# Variants of an antibody Fv against a cyanobacterial MazG domain protein

The target is the NTP pyrophosphohydrolase MazG putative catalytic core domain-containing protein from Cyanophyceae.

Target sequence: MIPASVKPSSWLEKGIQIEKVNSLNLFKLTDELQDRMQELVDKKLSDSLTPKEASELEAIGDLIFIVTYINGQIVSAAQQSQDTETWEQKLDKN

Starting Fv, with the heavy chain (HC) and light chain (LC) each numbered sequentially: VH: QVQLVQSGAEVKKPGASVKVSCKASGYTFTWYIMHWVRQAPGQGLEWMGYISTSSGDTKYAQNFQDRVTMTRDTSISTAYMELSRLRSDDTAVYYCARTPIYLDGGLPIDYWGQGTTVTVSS VL: DIVMSQSPSSLSASVGDRVTITCKSSQSLYYEKYGVNLLAWYQQKPGKSPKLLIYWANMLESGVPDRFSGSGSGTDFTLTISSLQPEDFATYYCQQYLSSITFGQGTKLEIK

Backbone model:
């Protein structure tokens, strides 16, 4: 078990942005975070992660899980308050 | 917009091989794992395996392990699935489908290619 | 391999009906790290690719009408359509993604 030395907040400012998708503001991963995440995943696959890098990858995963969960809640709330037919038309255009 | 565009239909004889391509656009290819899933006529979905598009590492379903090869070419954002020693029961629609690399497999397939029909007949 | 079993294999229903489809896995799909079940539901219309409806057993994918809902945990899962619409006639698949990927055999939903 590797102790966490990197917290999710280290990527909060640079790794998460808000984008408007139709009428919703949803959280999205920045290119910076996705590039770093790919770098860490590549190191994990080649068995070359340092303990600090393993902690960073785990913290990034926790942040992305939280963001994904919150986006799901935002979508669910919006669909309950709007016409489902309207929602389908807006989302089908993406 | 995200697209996964697969190569055209193939007609093959038993014993031959087929190689299906899947060209990705509208997103960063290496941020996603590519799966291959097939569907025989009137049947359900059968997972064949995946390739990590960034590393090239693969995992194959047991049933296909000695006949399938999955590769990719990151310079043209394209994944490939080759199935050898074809049999008539390999007749199916073959789909590519992606999952994000993050959350270590904690997210499902979110986009599918249009499918490639492979017909194996004598 | 985790075996996925769906029931029923086929179902006839009328527009406006409440429809329930069940899915059982041979092993728990609970992913302790994030406290979610790695179970998805897909809709497939004839001649089309599958479309994601629900992930994590109960989270509705963006753009999917809220008449679709998912429930269950561990090994037993349910997809519910609260008021069936004409466009919902399709085949539905559950899928586990805890260990590799396996699909249920599908449930064909037909108009009656």
């Amino acid at each position: 078990m590797i102790p966490a030395s990197v917290k999710p907040s280290s990527w909060l400012e640079k790794g998460i942005q808000i984008e408007k998708v139709n009428s919703l503001n949803l959280f999205k991963l920045t290119d910076e975070l996705q590039d770093r995440m790919q770098e860490l995943v590549d190191k994990k696959l080649s068995d070359s992660l340092t303990p600090k890098e393993a902690s960073e990858l785990e913290a990034i995963g926790d942040l992305i899980f939280i963001v994904t969960y919150i986006n799901g809640q935002i979508v669910s709330a919006a669909q309950q308050s709007q016409d489902t037919e309207t929602w389908e038309q807006k989302l089908d255009k993406n | 917009q995200v697209q996964l565009v697969q190569s055209g239909a193939e007609v093959k004889k038993p014993g031959a091989s087929v190689k299906v391509s899947c060209k990705a656009s509208g997103y960063t290819f290496t941020w996603y794992i590519m799966h291959w899933v097939r569907q025989a006529p009137g049947q359900g979905l059968e997972w064949m395996g995946y390739i990590s598009t960034s590393s090239g590492d693969t995992k194959y379903a047991q049933n296909f392990q000695d006949r399938v090869t999955m590769t990719r070419d990151t310079s043209i954002s394209t994944a490939y699935m080759e199935l050898s020693r074809l049999r008539s029961d390999d007749t199916a629609v073959y789909y590519c489908a992606r999952t994000p690399i993050y959350l270590d497999g904690g997210l499902p397939i979110d986009y599918w290619g249009q499918g490639t029909t492979v017909t194996v007949s004598s | 391999d985790i075996v996925m079993s769906q029931s029923p294999s086929s179902l006839s229903a009328s527009v406006g009906d409440r429809v329930t489809i069940t899915c059982k896995s041979s092993q728990s799909l609970y992913y302790e790290k994030y406290g979610v079940n790695l179970l998805a539901w897909y809709q497939q219309k004839p001649g089309k690719s599958p479309k994601l409806l629900i992930y994590w057993a109960n989270m509705l994918e963006s753009g999917v009408p809220d008449r679709f809902s998912g429930s269950g945990s561990g090994t037993d899962f349910t997809l519910t359509i609260s008021s069936l619409q004409p466009e919902d006639f399709a085949t539905y698949y559950c899928q586990q993604y805890l260990s590799s990927i396996t699909f249920g055999q599908g449930t064909k939903l037909e108009i009656k």

All structures and outcomes here are computed predictions, and no affinity has been measured.

## Variant 1: LC Y55P

LC Y55, a framework residue, grazes target T68 and G72. With proline here, the modelled interaction gets weaker, and the starting design stays in place. No reliable pose emerges, so the reason is uncertain, but proline's rigid backbone may distort the approach to CDR-L2, where LC W56 rests on the target.

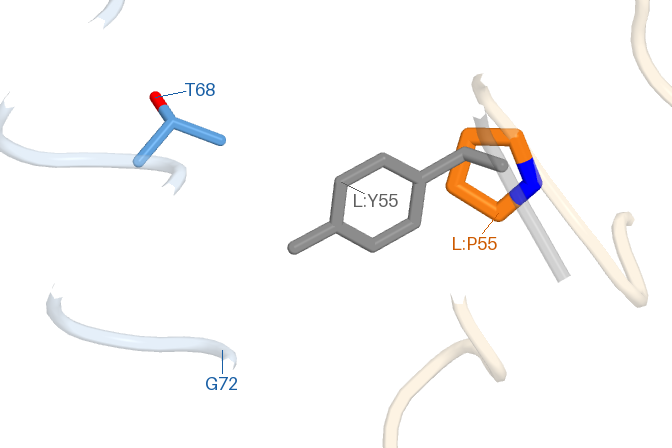
LC Y55P beside target T68 and G72, with the old side chain in gray, the new one in orange and target residues in blue. The close-ups each come from a single predicted structure, whose polar contacts are dashed; the discussion ignores those that don't recur across predictions.

## Variant 2: HC Y102F

HC Y102 in CDR-H3 lies against target L29, M37 and I64. Removing its hydroxyl leaves predicted binding about the same, and the mutation is not kept. Phenylalanine still meets target M37 and I64, while HC I101 picks up target V41. In this background, the ring alone seems sufficient for the hydrophobic patch.

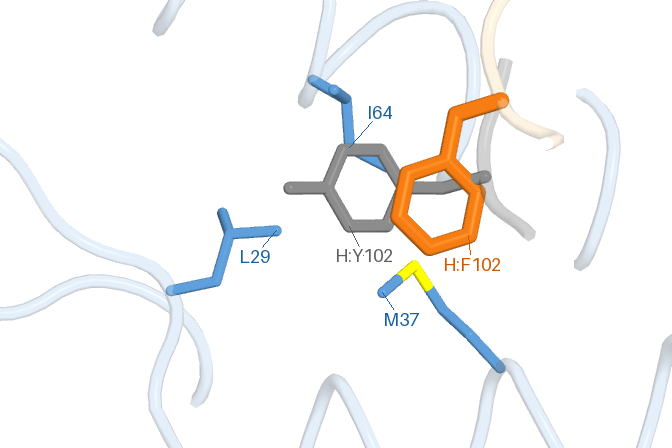
HC Y102F with target L29, M37 and I64.

## Variant 3: LC Y34M

LC Y34 in CDR-L1 rests on target F65. The methionine variant is expected to be a weaker binder than the start and is dropped. Its placement on the target is uncertain, but a flexible chain plausibly fits against F65 less well than a flat ring.

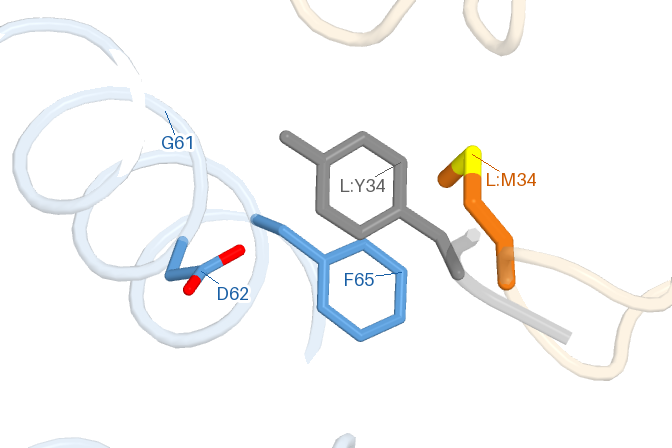
LC Y34M with target G61, D62 and F65.

## Variant 4: LC E61H

LC E61 in CDR-L2 has no consistent contact with the target. With histidine, the modelled interaction is essentially unchanged, so glutamate stays. Histidine finds no steady partner either, which probably explains why losing the charge matters little.

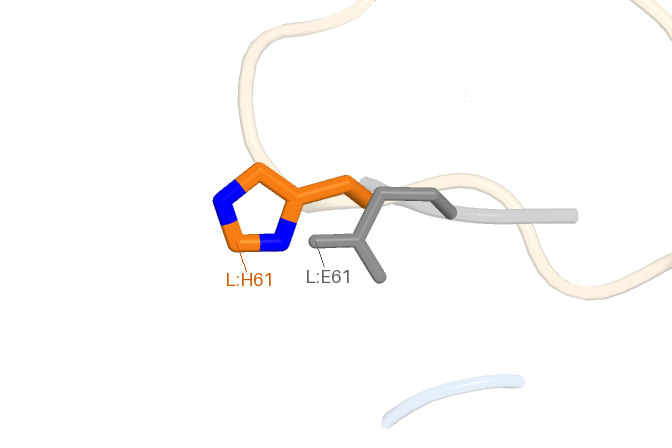
LC E61H, with no target residue near enough to draw.

## Variant 5: LC Y34K

Lysine replaces the CDR-L1 tyrosine that leans on target F65. The modelled interaction gets much weaker, and the start remains the best design so far. There is no dependable pose to inspect. Lysine, like methionine, lacks the ring, and putting a charge against hydrophobic F65 may add a further cost.

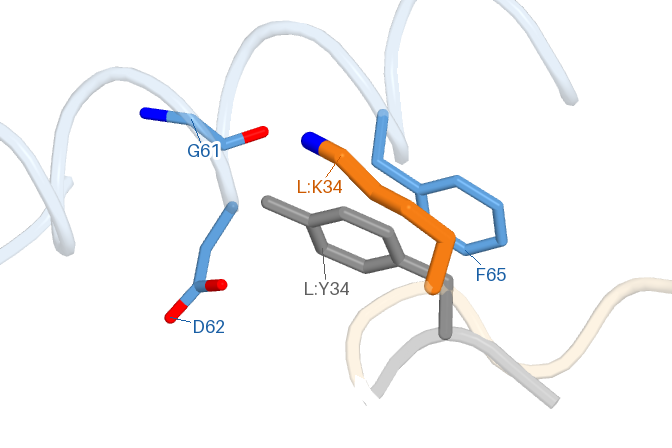
LC Y34K laid onto the earlier design's pose, with target G61, D62 and F65.

## Variant 6: LC S62F

LC S62 in CDR-L2 only brushes target V75. With phenylalanine, the Fv is expected to be a much stronger binder and becomes the best design so far.

The ring packs against target V21 and L24, both in strands, and V75 in a helix. It probably covers a hydrophobic patch that serine is too small and polar to use. Elsewhere, HC W31 gains a hydrogen bond to target D35, and HC S54 and I101 meet target Q38 and V41, respectively. HC Y102 loses target I64, and HC L103 loses target F65.

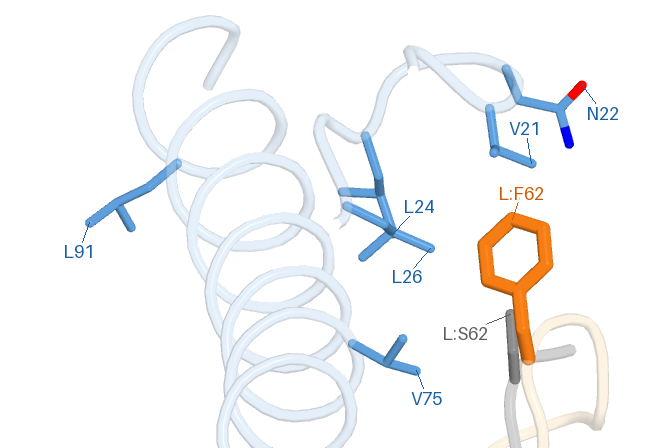
LC S62F with target V21, N22, L24, L26, V75 and L91.

## Variant 7: HC W31T

HC W31 in CDR-H1 spans target D31, Q34 and Q38 and hydrogen-bonds to D35. Threonine makes the modelled interaction much weaker and is discarded. The position is left with only a backbone hydrogen bond to target Q38. A short side chain probably cannot replace an indole that both covers successive helical turns and donates a hydrogen bond.

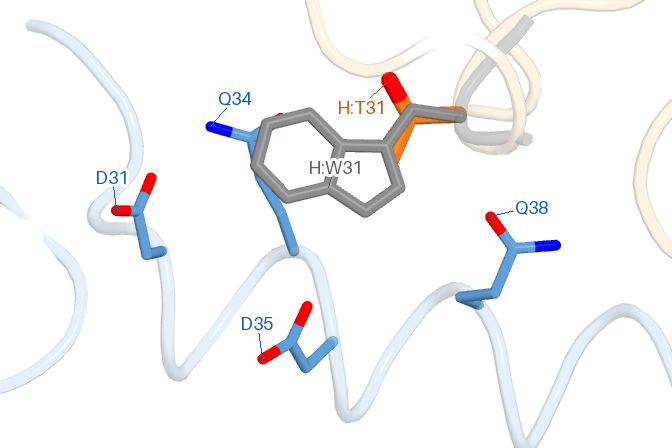
HC W31T with target D31, Q34, D35 and Q38.

## Variant 8: LC M59L

LC M59 in CDR-L2 sits against target G72. The leucine variant is expected to be a weaker binder, so methionine stays. Leucine merely skims target Q73, and the salt bridges from LC K33 to target E58 and D62 disappear. Unbranched methionine may reach the shallow surface over the glycine more easily.

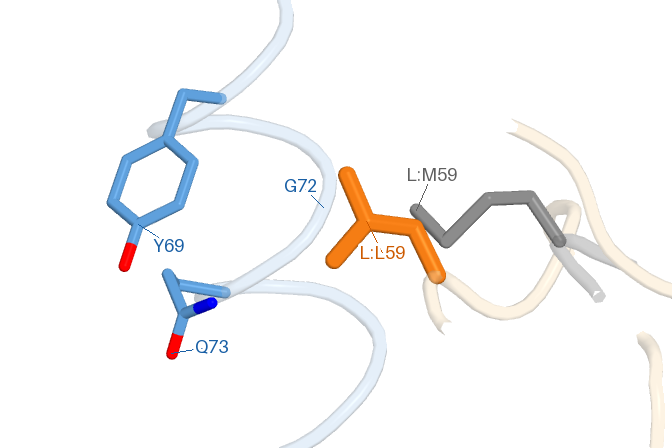
LC M59L with target Y69, G72 and Q73.

## Variant 9: LC Y34M in the LC F62 background

In the best design so far, LC Y34 packs against target D62 and F65, and hydrogen-bonds to the D62 side chain and the backbone of G61 and D62. The modelled interaction gets weaker with methionine, which is not kept. Methionine retains only the F65 contact, and LC K33 loses its salt bridges. Tyrosine likely suits this site because it offers both a ring and a hydroxyl.

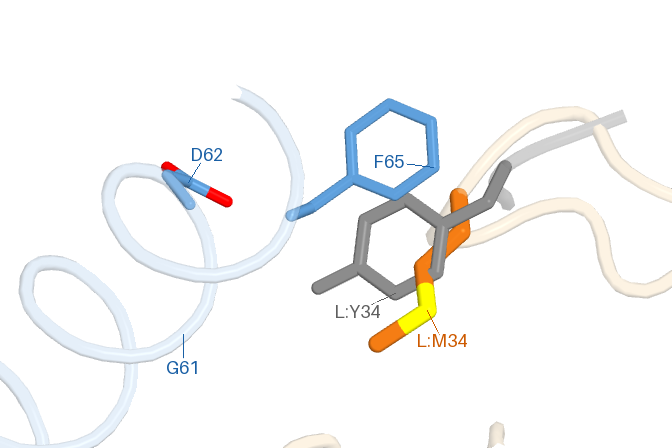
LC Y34M beside target G61, D62 and F65.

## Variant 10: HC S55A

HC S55 in CDR-H2 makes glancing contact with target D42 and L45. The alanine variant is expected to be a stronger binder, and the mutation is carried forward with LC S62F. Alanine's own contacts are just as light, but neighbouring HC S54 gains a hydrogen bond to target Q38. The benefit may therefore be indirect, through the way the loop sits.

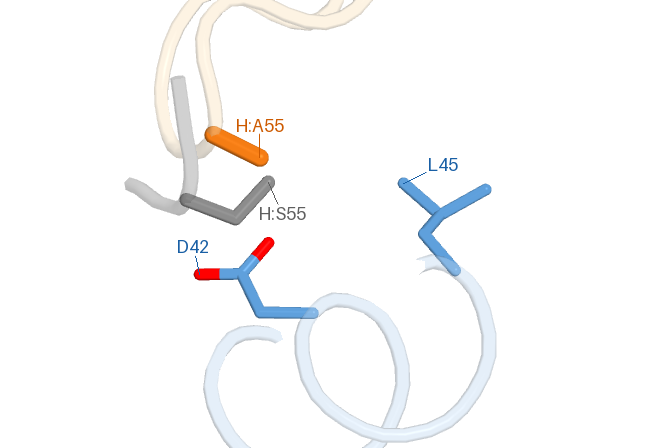
HC S55A with target D42 and L45.

## Variant 11: LC F62H

LC F62 nestles among target V21, N22, L24 and V75. With histidine, the modelled interaction gets weaker, so phenylalanine stays. Histidine keeps target V21 and V75 and reaches L26, but loses N22 and L24. Its smaller, more polar ring is probably a poorer match for this mostly hydrophobic patch.

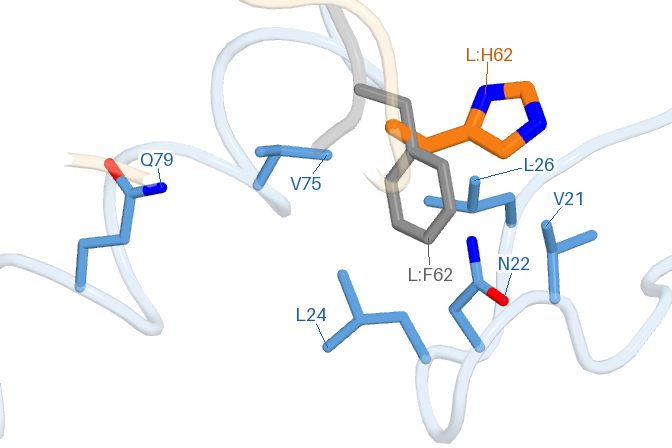
LC F62H with target V21, N22, L24, L26, V75 and Q79.

## Variant 12: LC F62S

This mutation restores the starting serine in place of the ring that touches target V21, N22, L24 and V75. The variant is expected to be a weaker binder and is set aside. Serine only grazes target N22 and V75, supporting the idea that this site favors hydrophobic bulk.

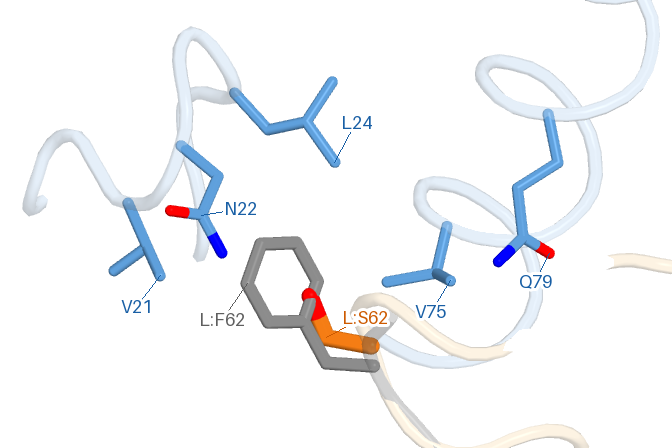
LC F62S with target V21, N22, L24, V75 and Q79.

## Variant 13: HC Y102F in the LC F62, HC A55 background

HC Y102 now makes only light contact with target M37. With phenylalanine, the modelled interaction gets weaker, and tyrosine is retained. The new ring meets target I64, while HC L107 loses target T68 and LC K33 loses its salt bridges. Since the same mutation is neutral in variant 2, the hydroxyl's value seems to depend on the surrounding interface, though the contacts show no direct role for it.

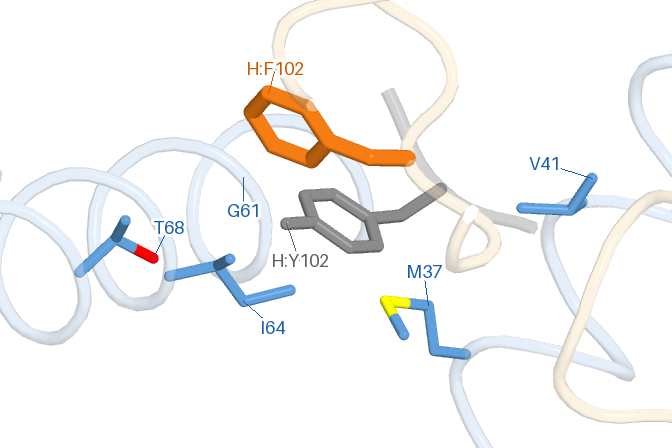
HC Y102F with target M37, V41, G61, I64 and T68.

## Variant 14: HC Y111Q

HC Y111, at the end of CDR-H3, has no steady partner on the target. The glutamine variant is expected to bind about equally well and is not adopted. Glutamine also makes no lasting contact, suggesting that this position contributes little to the interface.

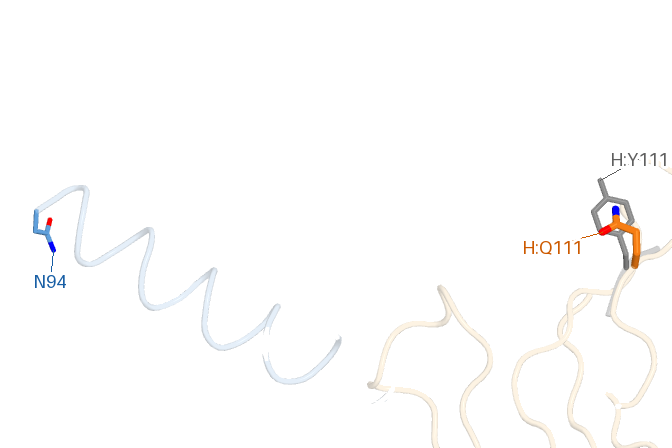
HC Y111Q with target N94.

## Variant 15: HC L107F

HC L107 in CDR-H3 presses on target T68. Phenylalanine makes the modelled interaction weaker, so leucine stays. The ring touches target I64 as well as T68, and HC L103 gains target V41, but HC S54 loses its hydrogen bond to target Q38. The extra bulk may shift the heavy-chain loops at a cost that outweighs the added packing.

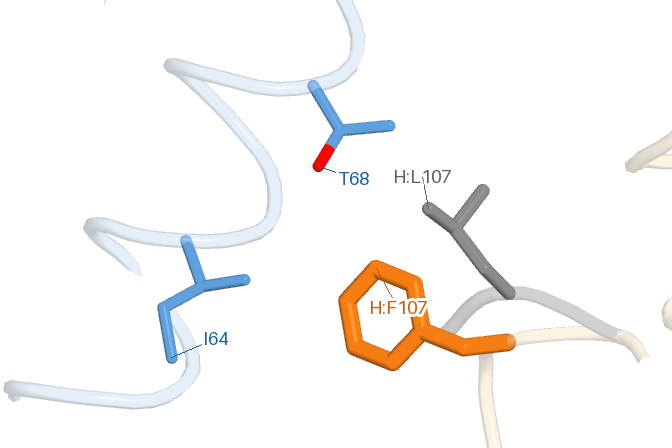
HC L107F with target I64 and T68.

## Variant 16: HC S54H

HC S54 in CDR-H2 hydrogen-bonds to target Q38 and D42 and lies against Q38. With histidine, the Fv is expected to be a much weaker binder, and the mutation is dropped. Histidine keeps these interactions and adds packing against D42, so the contacts do not explain the result. One possibility is strain from fitting a ring into a serine-sized space.

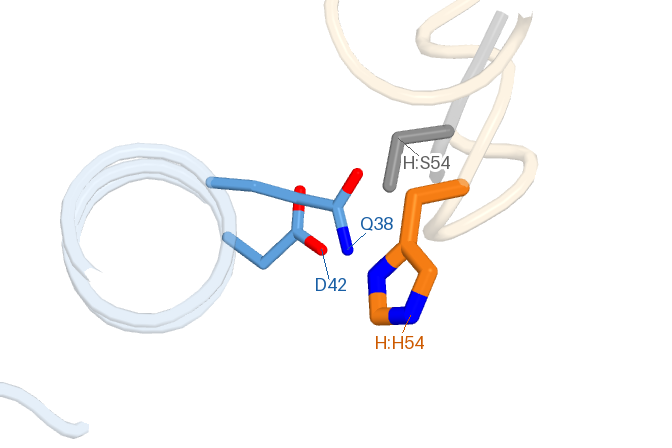
HC S54H with target Q38 and D42.

## Variant 17: HC S52Y

HC S52 in CDR-H2 just reaches target D42 and L45. With tyrosine, the modelled interaction gets stronger, making this the best design so far. The ring lies on target V41 and L45, likely covering a hydrophobic stretch of helix that serine leaves open. HC D57 also gains contact with target L45, and LC K51 forms a salt bridge with target E88.

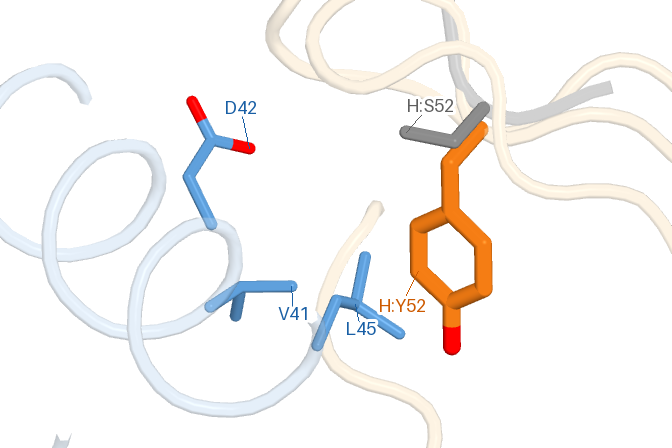
HC S52Y with target V41, D42 and L45.

## The design with LC S62F, HC S55A and HC S52Y

Variant 17 is the best overall. It carries these three mutations and is expected to be a much stronger binder than the start, with a confidently predicted interface.

Final sequence: VH: QVQLVQSGAEVKKPGASVKVSCKASGYTFTWYIMHWVRQAPGQGLEWMGYIYTSAGDTKYAQNFQDRVTMTRDTSISTAYMELSRLRSDDTAVYYCARTPIYLDGGLPIDYWGQGTTVTVSS VL: DIVMSQSPSSLSASVGDRVTITCKSSQSLYYEKYGVNLLAWYQQKPGKSPKLLIYWANMLEFGVPDRFSGSGSGTDFTLTISSLQPEDFATYYCQQYLSSITFGQGTKLEIK

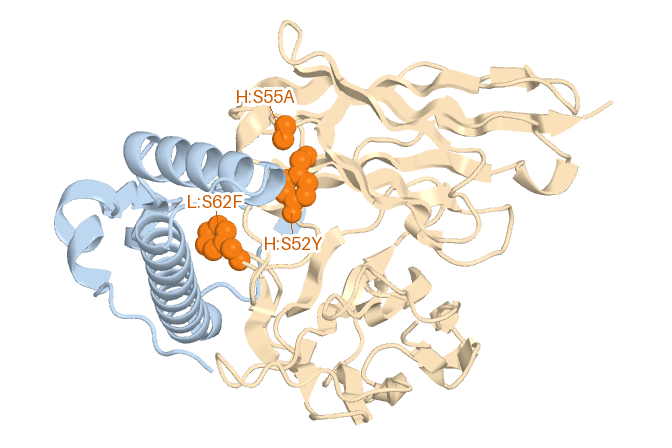
The whole final complex, with the target in pale blue, the binder in pale orange and side chains that differ from the start as orange spheres.

## What this target wants from a binder

The predictions favor aromatic side chains on two hydrophobic patches: phenylalanine at LC 62 for target V21, L24 and V75, and tyrosine at HC 52 for target V41 and L45. Where the surface includes acidic residues, they favor rings that can also donate hydrogen bonds, with HC W31 beside target D35 and LC Y34 beside target D62 and F65.

Other sites appear to prefer less bulk. The modelled interaction is stronger with serine at HC 54, bonding to target Q38 and D42, and alanine next to it at HC 55. Leucine is favored at HC 107 against target T68, and unbranched methionine at LC 59 over target G72.

In the final model, HC I101 and Y102 cover target M37 and V41, LC W56 lies on target F65, T68 and Y69, and LC framework residues surround target W87. LC K33 and K51 pair with target E58 and E88. Of these binder positions only HC 102 is varied, and tyrosine is the safer choice there.

The predictions argue against removing the rings at HC 31 or LC 34, placing smaller polar residues at LC 62, introducing rings at HC 54 or HC 107, and putting leucine at LC 59 or proline at LC 55. The mutations tried at LC 61 and HC 111, which lack steady target contacts, make little predicted difference.